The target is ribosome-binding factor A from Bryobacterales: MDELRTRRVSETMREELSELIRFESSDPRLAEVDVTEVIVASDLRRADVLVSLPPGEAARQAALEGLEHARGYLKRQLAQRIDVHRMPELRFVPDSETSGAPLGRLLRRIRRGRPREDAPGKPE

The starting binder is a nanobody: QVKLEESGGGLVQAGGSLRLSCAASGSISNINYMGWFRQAPGKEREFVADIYLRRGITYYADSVKGRFTIYRDNYKNTVYLQMNSLKPEDTAVYYCNAQDRRSLKDYWGQGTQVTVSS

In silico complex, binder last:
Amino acid sequence: MDELRTRRVSETMREELSELIRFESSDPRLAEVDVTEVIVASDLRRADVLVSLPPGEAARQAALEGLEHARGYLKRQLAQRIDVHRMPELRFVPDSETSGAPLGRLLRRIRRGRPREDAPGKPE
Amino acid sequence: QVKLEESGGGLVQAGGSLRLSCAASGSISNINYMGWFRQAPGKEREFVADIYLRRGITYYADSVKGRFTIYRDNYKNTVYLQMNSLKPEDTAVYYCNAQDRRSLKDYWGQGTQVTVSS
């Protein structure tokens, strides 16, 4: 899969996973989880799903456990939303940016919401 | 089915400007990318620009950066390509492209000719 298609698939999966976690999950451990980025391998074998986690070590651990518990469900739901030749295995990775903090989430949303000219695929 | 209709092509002198339009119709609720490719005679089709509709993020080929601008109409399912400082090497058939986020299928318009004369 070429770079353009890999970029488009990665951004599409980020959006779909965000919607599934935000609107289709009732697991309270996931209530403050945000999907910040998805990086799909060009062979579609793996997708690294970068997530922002709630503050506090116990809440972070519970959120990661909730994500791992939901992994198969999320993969199955994603497969019904995206018709790819191979649905990648999801690997949840804590985002190195500040997790769970209201200001940190706001700043990332402002940055990600801005239009960017001359920005070939992610990351720059 | 998604239908893409291009317009705005034509003949223009080098240094001039044109604006291409692409209107999407049909089953368009899942279209997440729209953009432009071009193909000159004897060459492969090449990427020009696209826009991620939900977030408004744009991408450009290096050969057109600073001269071309892609943007969308807030009230229509239409994207535009403003082409400034046109060069003879921009002469090509320009194709609108759209991607369905669910199927990841590409849709293509019929193309519009842009000819830049010196």

The site centres on a highly charged target helix bearing Leu4, Arg5, Arg7, Arg8, Glu11, Thr12, Arg14, Glu15, Glu16 and Glu19. It extends to strand residues Thr36 and Glu37, the Ile82–Val84 loop and the region around Arg112. Residues are numbered sequentially along each chain, not by an antibody scheme.

All structures and effects reported here come from prediction rather than experiment. Each candidate carries mutations in the nanobody and is compared with the parent sequence, the best design up to that point.

## Candidate 1: R55Y

R55Y is predicted to bind worse. Binder Arg55, in CDR2, lies near target Arg14 and Arg112, so a neutral side chain might be expected to relieve repulsion. The tyrosine variant cannot be placed reliably, however, and the contacts leave the loss unexplained.

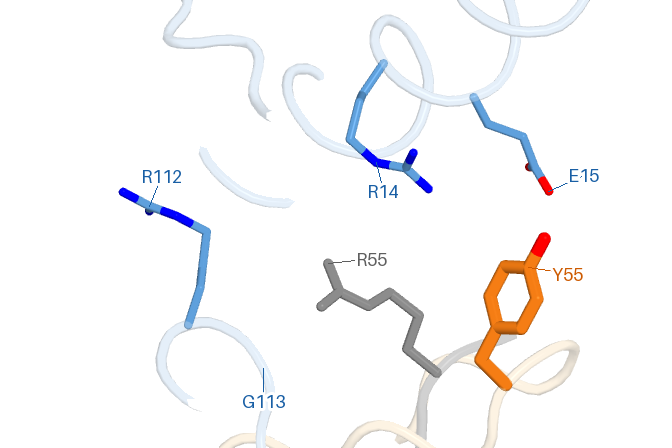
R55Y beside target Arg14, Glu15, Arg112 and Gly113, with the old side chain gray, the new one orange and target residues blue. Here and below, any dashes link polar atoms that lie close in one sampled model; the text goes by what most predictions agree on, which may be fewer bonds.

## Candidate 2: Y59M

With Y59M, computed binding goes down. Tyr59 in CDR2 rests against target Arg7 and hydrogen-bonds to target Glu11. Methionine offers neither a flat ring nor a hydroxyl, which may matter here, although its own placement is uncertain.

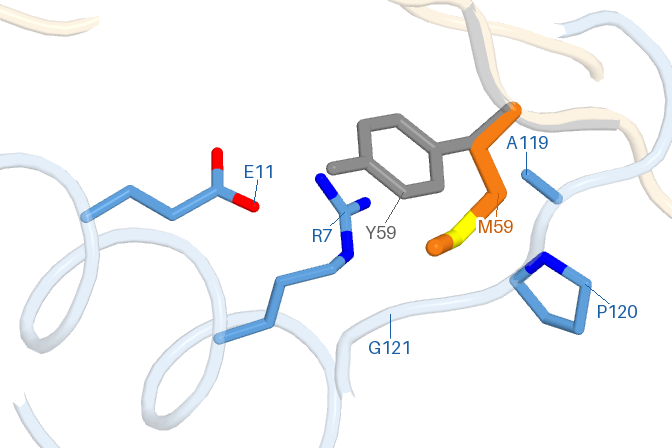
Y59M overlaid on the parent pose, with target Arg7 and Glu11.

## Candidate 3: D50S

D50S is disfavored by the calculation. Asp50 in CDR2 forms salt bridges with target Arg7 and Arg8. Serine is polar but uncharged, and the loss of this pairing plausibly explains why no dependable complex emerges.

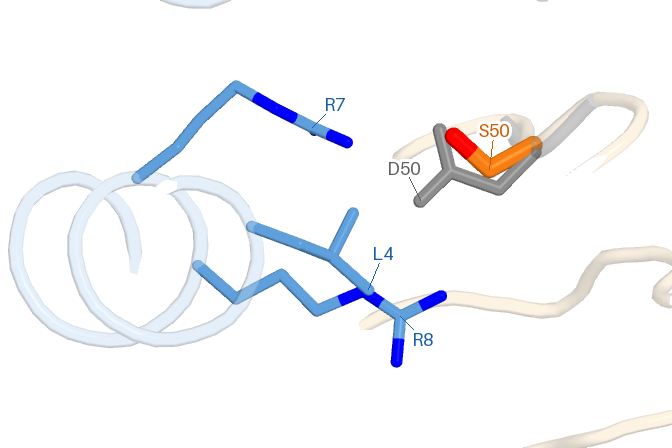
D50S overlaid on the parent pose, near target Leu4, Arg7 and Arg8.

## Candidate 4: R55D + Y59E

R55D + Y59E leaves computed binding essentially unchanged, and the parent sequence is retained. Both acids could suit the nearby target arginines, but the second replaces the ring lying on target Arg7. The binding mode is unresolved, and the two effects cannot be separated.

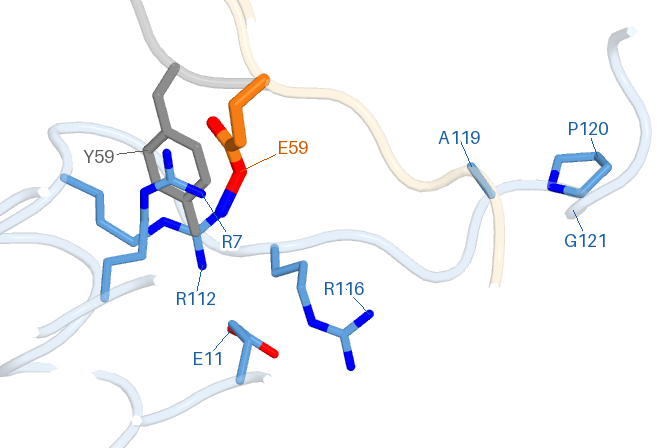
Y59E, with target residues including Arg7, Glu11, Arg112 and Arg116.

## Candidate 5: R55L

R55L gives a poorer predicted binder, with no well-defined pose. Like tyrosine, leucine removes the positive charge near target Arg14 and Arg112 without benefit. A largely hydrophobic side chain may be ill suited to such charged surroundings.

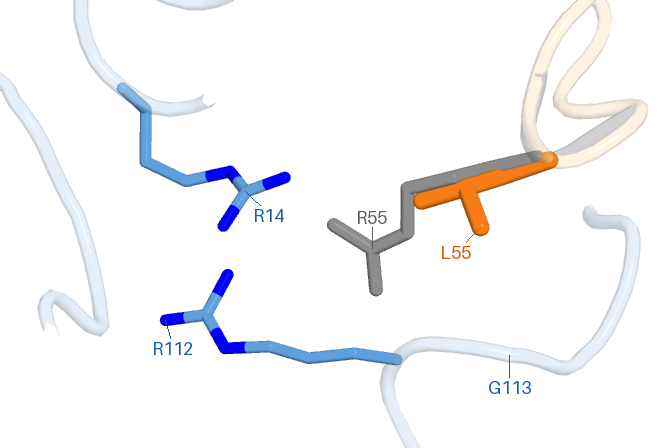
R55L overlaid on the parent pose, beside target Arg14 and Arg112.

## Candidate 6: Y33A + D50W

Y33A + D50W is computed to be unfavorable. Alanine removes the CDR1 ring that lies against target Arg8, while tryptophan puts bulk in place of the acid bridging target Arg7 and Arg8. Either could be responsible, and the model settles on no clear arrangement.

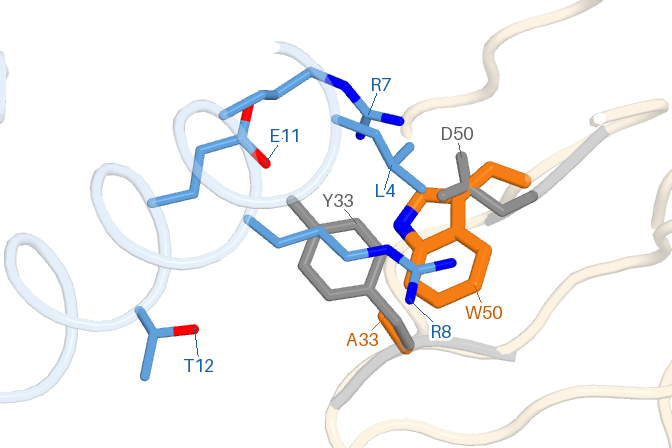
Y33A + D50W overlaid on the parent pose, among target Leu4, Arg7, Arg8, Glu11 and Thr12.

## Candidate 7: D50L + S103R

For D50L + S103R, computed binding falls, and the pose is again uncertain. Ser103 in CDR3 only grazes target Asp83, whereas Asp50 holds two target arginines. Every replacement of Asp50 so far accompanies a loss, suggesting that its charge matters, though S103R may contribute here.

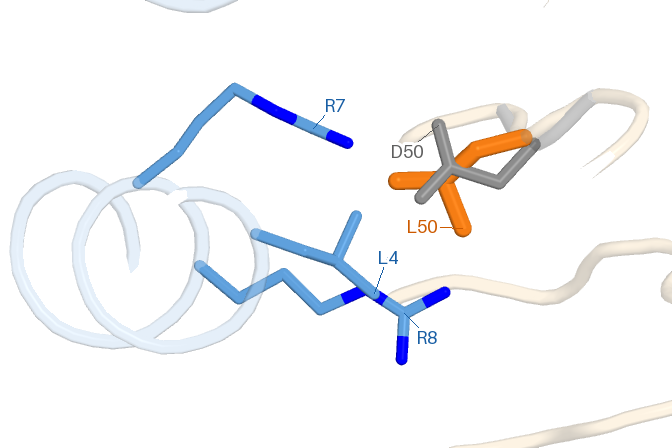
D50L overlaid on the parent pose, near target Leu4, Arg7 and Arg8.

## Candidate 8: Y33E

Y33E is predicted to bind far better and becomes the parent sequence. Where tyrosine simply rested on target Arg8, glutamate forms a salt bridge with it. The binder also shifts: its Tyr52 now lies against that arginine, and its Arg55 pairs with target Glu11 and leans on target Arg14.

The cost is the Asp50 bridge to target Arg8, the Tyr59 hydrogen bond to target Glu11 and the Asp106 bridge to target Arg5. The gain probably reflects both the new charge pair and the reseating of CDR2.

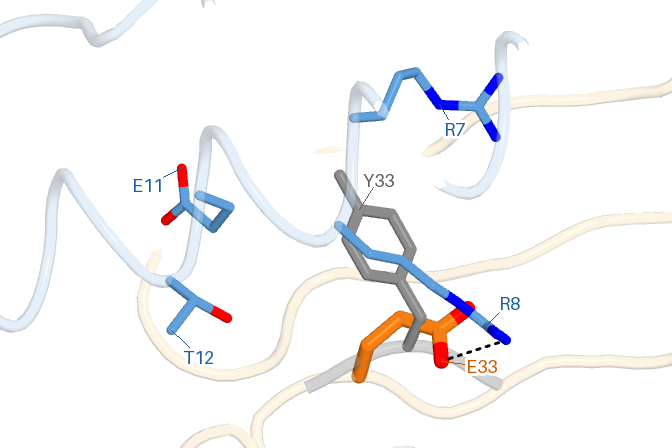
Y33E beside target Arg7, Arg8, Glu11 and Thr12.

## Candidate 9: Y52I

The calculation disfavors Y52I. Tyr52 in CDR2 spans target Arg7, Arg8 and Glu11, but isoleucine reaches only the glutamate. As the binder moves, Asp50 regains target Arg8, while Arg55 loses a hydrogen bond to the backbone of target Thr36. The smaller, nonpolar side chain seems to cover less surface without adding polar bonds.

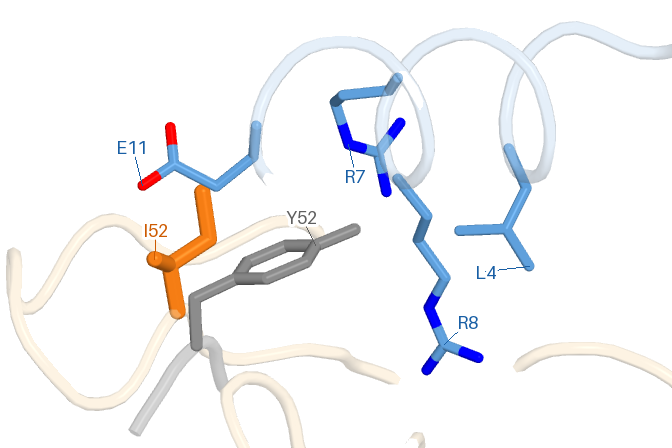
Y52I, with target Leu4, Arg7, Arg8 and Glu11.

## Candidate 10: Y59F

Y59F lowers computed binding sharply and leaves the complex poorly defined. Phenylalanine keeps the ring that lies on target Arg7 and lacks only the hydroxyl. A polar tip may therefore matter, but Tyr59 has no listed hydrogen bond in this parent, so the contacts do not explain the size of the drop.

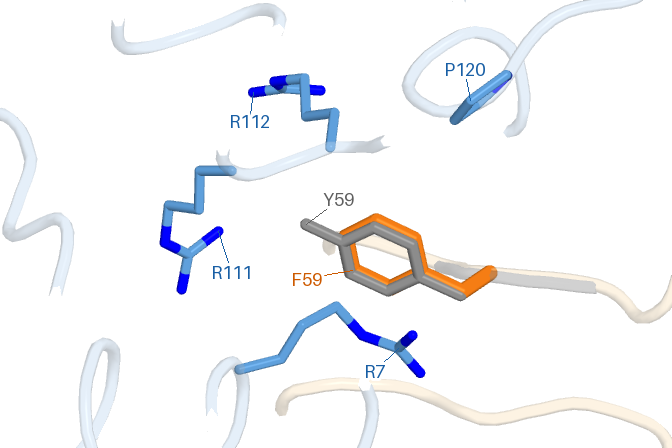
Y59F overlaid on the parent pose, near target Arg7, Arg111, Arg112 and Pro120.

## Candidate 11: D106W

D106W makes a much poorer predicted binder, for which no trustworthy pose is found. Asp106 in CDR3 forms a salt bridge with target Arg8. Tryptophan both removes the charge and adds bulk, and either could disrupt the polar cluster around that arginine.

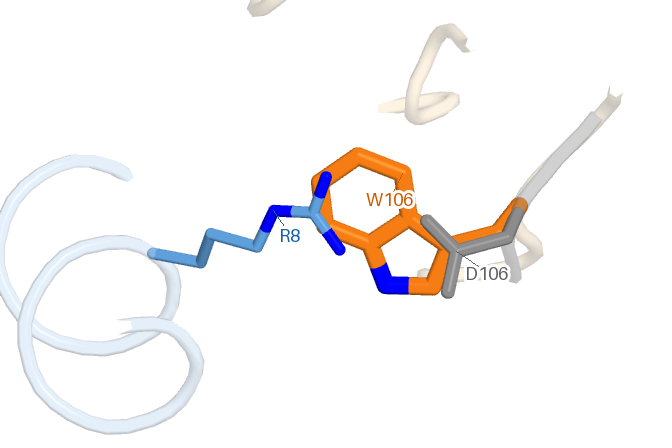
D106W overlaid on the parent pose, beside target Arg8.

## Candidate 12: G56D

G56D is strongly disfavored by the calculation. Gly56 has no consistent contact with the target, and the variant cannot be positioned with confidence, so contacts offer no explanation. Glycine permits backbone angles that other residues resist, and CDR2 may need this freedom.

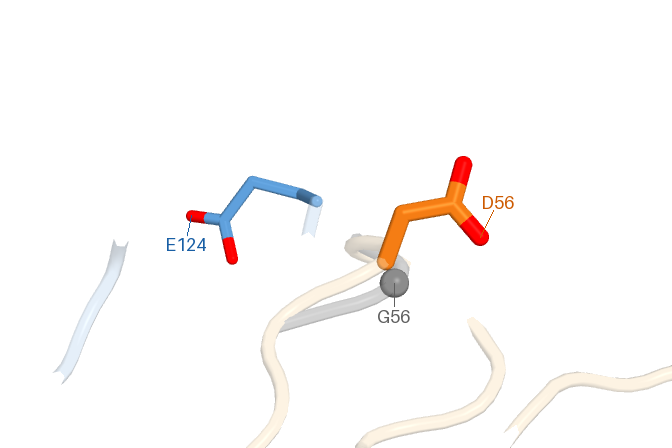
G56D overlaid on the parent pose, with target Glu124.

## Candidate 13: R54V

With R54V, computed binding goes up, and the mutation joins Y33E in the parent sequence. Arg54 in CDR2 rests on target Glu15 and forms a salt bridge with target Glu19; valine keeps only the first contact.

Elsewhere, binder Asn32 gains a hydrogen bond to target Glu15, binder Lys65 no longer approaches the like charge of target Arg116, and binder Arg102 leaves target Arg81. The bridge appears dispensable, and a compact side chain may let the neighbouring loop settle more closely.

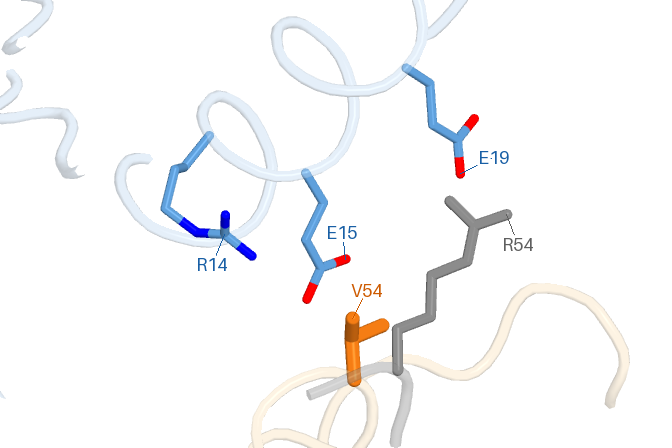
R54V beside target Arg14, Glu15 and Glu19.

## Candidate 14: E33F

E33F is predicted to bind much worse. Phenylalanine trades the salt bridge to target Arg8 for packing against that arginine and target Glu11. In the shifted pose, Asp50 switches from target Arg7 to Arg8 and Tyr59 regains its hydrogen bond to target Glu11. However, Asn32 loses target Glu15 and Tyr52 comes off target Arg8. The rings at binder positions 33 and 52 may be competing for one surface.

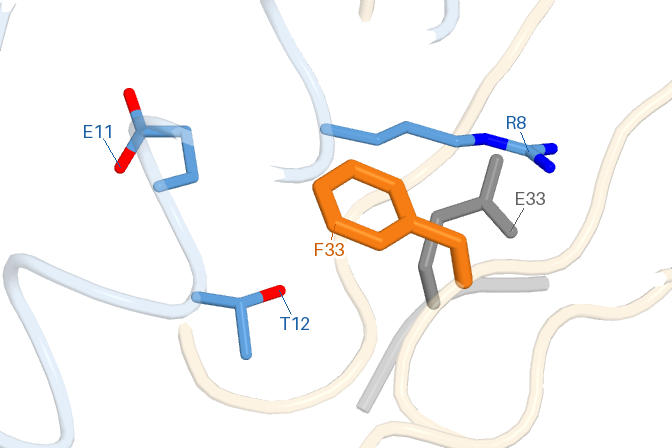
E33F, with target Arg8, Glu11 and Thr12.

## Candidate 15: E33F + I57S

E33F + I57S is also computed to be unfavorable, though less severely. Phe33 again covers target Arg8 and Glu11, Tyr52 is displaced from the arginine, and Asn32 loses its bond to target Glu15. Serine gives up the faint contact between binder Ile57 and target Glu117, which does not explain the milder loss.

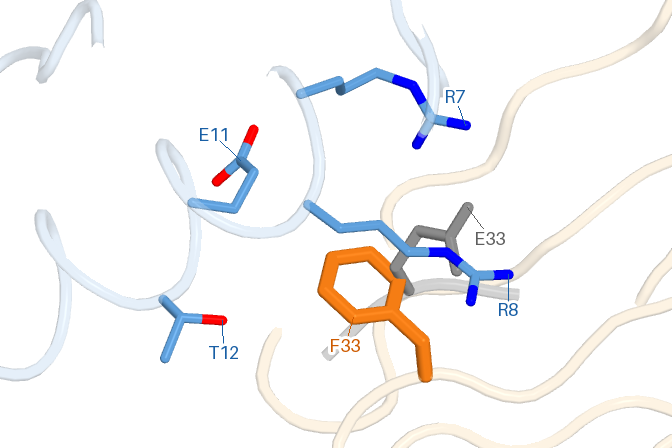
E33F in the double mutant, beside target Arg7, Arg8, Glu11 and Thr12.

## Candidate 16: M34V + Y52N

Computed binding goes down for M34V + Y52N. Met34 in CDR1 has no regular target contact, and valine only brushes target Arg8. Asn52 touches target Glu11 but leaves target Arg8, which the tyrosine covered. The binder shifts, so that Glu33 rests on that arginine without a salt bridge and Asp50 pairs with it instead of target Arg7. These losses may explain the result, but neither mutation is tested alone.

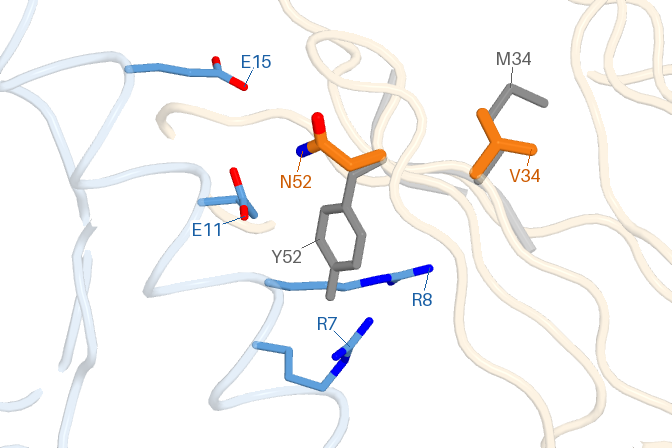
M34V + Y52N, with target Arg7, Arg8, Glu11 and Glu15.

## Candidate 17: E33F + Y52N

E33F + Y52N is predicted to bind better and becomes the parent sequence. Phe33 gives up the glutamate's salt bridge and covers target Arg8 and Glu11, as Tyr52 did, while Asn52 hydrogen-bonds to target Glu11 and Glu15. With the accompanying shift, Asp50 regains target Arg8, although Arg55 loses its bridge to target Glu11 and Gln99 its hydrogen bond to target Thr12.

Since E33F alone is strongly disfavored, Y52N is what reverses the prediction in this background. The likely reason is a division of labour, with one ring supplying the packing and a small amide supplying hydrogen bonds.

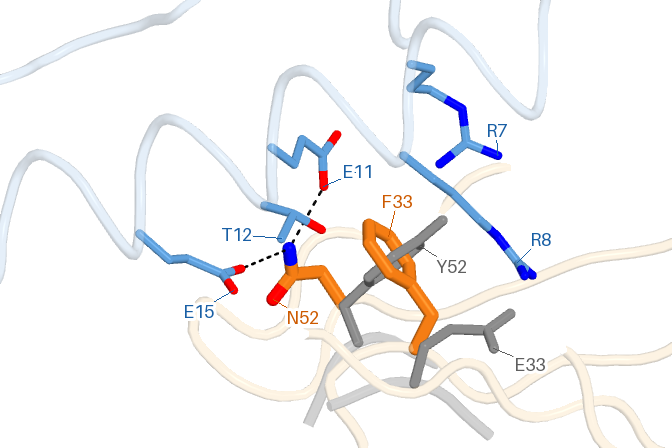
E33F + Y52N, with target Arg7, Arg8, Glu11, Thr12 and Glu15.

## The resulting design

Candidate 17 is the best overall. It differs from the start by Y33F + Y52N + R54V, has a confidently modelled interface and is predicted to bind far better.

Its sequence is: QVKLEESGGGLVQAGGSLRLSCAASGSISNINFMGWFRQAPGKEREFVADINLVRGITYYADSVKGRFTIYRDNYKNTVYLQMNSLKPEDTAVYYCNAQDRRSLKDYWGQGTQVTVSS

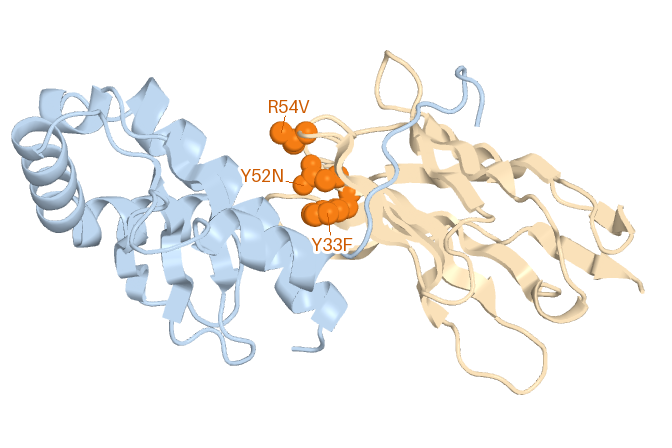
The final complex, with the target pale blue, the binder pale orange and side chains that differ from the start as orange spheres.

## What the target wants

The predictions favor a binder organised around target Arg8. Binder Asp50 bridges target Arg7 and Arg8, Asp106 bridges target Arg5 and Arg8, and Asn97 and Gln99 complete the cluster. Binder positions 33 and 52 are best chosen together: glutamate with tyrosine is favored, and phenylalanine with asparagine more so. Beside target Glu15, a compact valine at binder position 54 is preferred to arginine.

Other modelled contacts remain untested by mutation. Binder Phe37 and Phe47 cover target Leu4, Leu104 meets target Ile82 and Val84, and Arg101 pairs with target Glu16 and Glu19.

The calculations also favor keeping Gly56 and Tyr59, whose hydrogen-bond partner in the final model is the backbone of target Arg111. They argue against neutral replacements for Asp50, tryptophan at binder position 106, hydrophobic replacements for Arg55 and aromatic rings at both 33 and 52.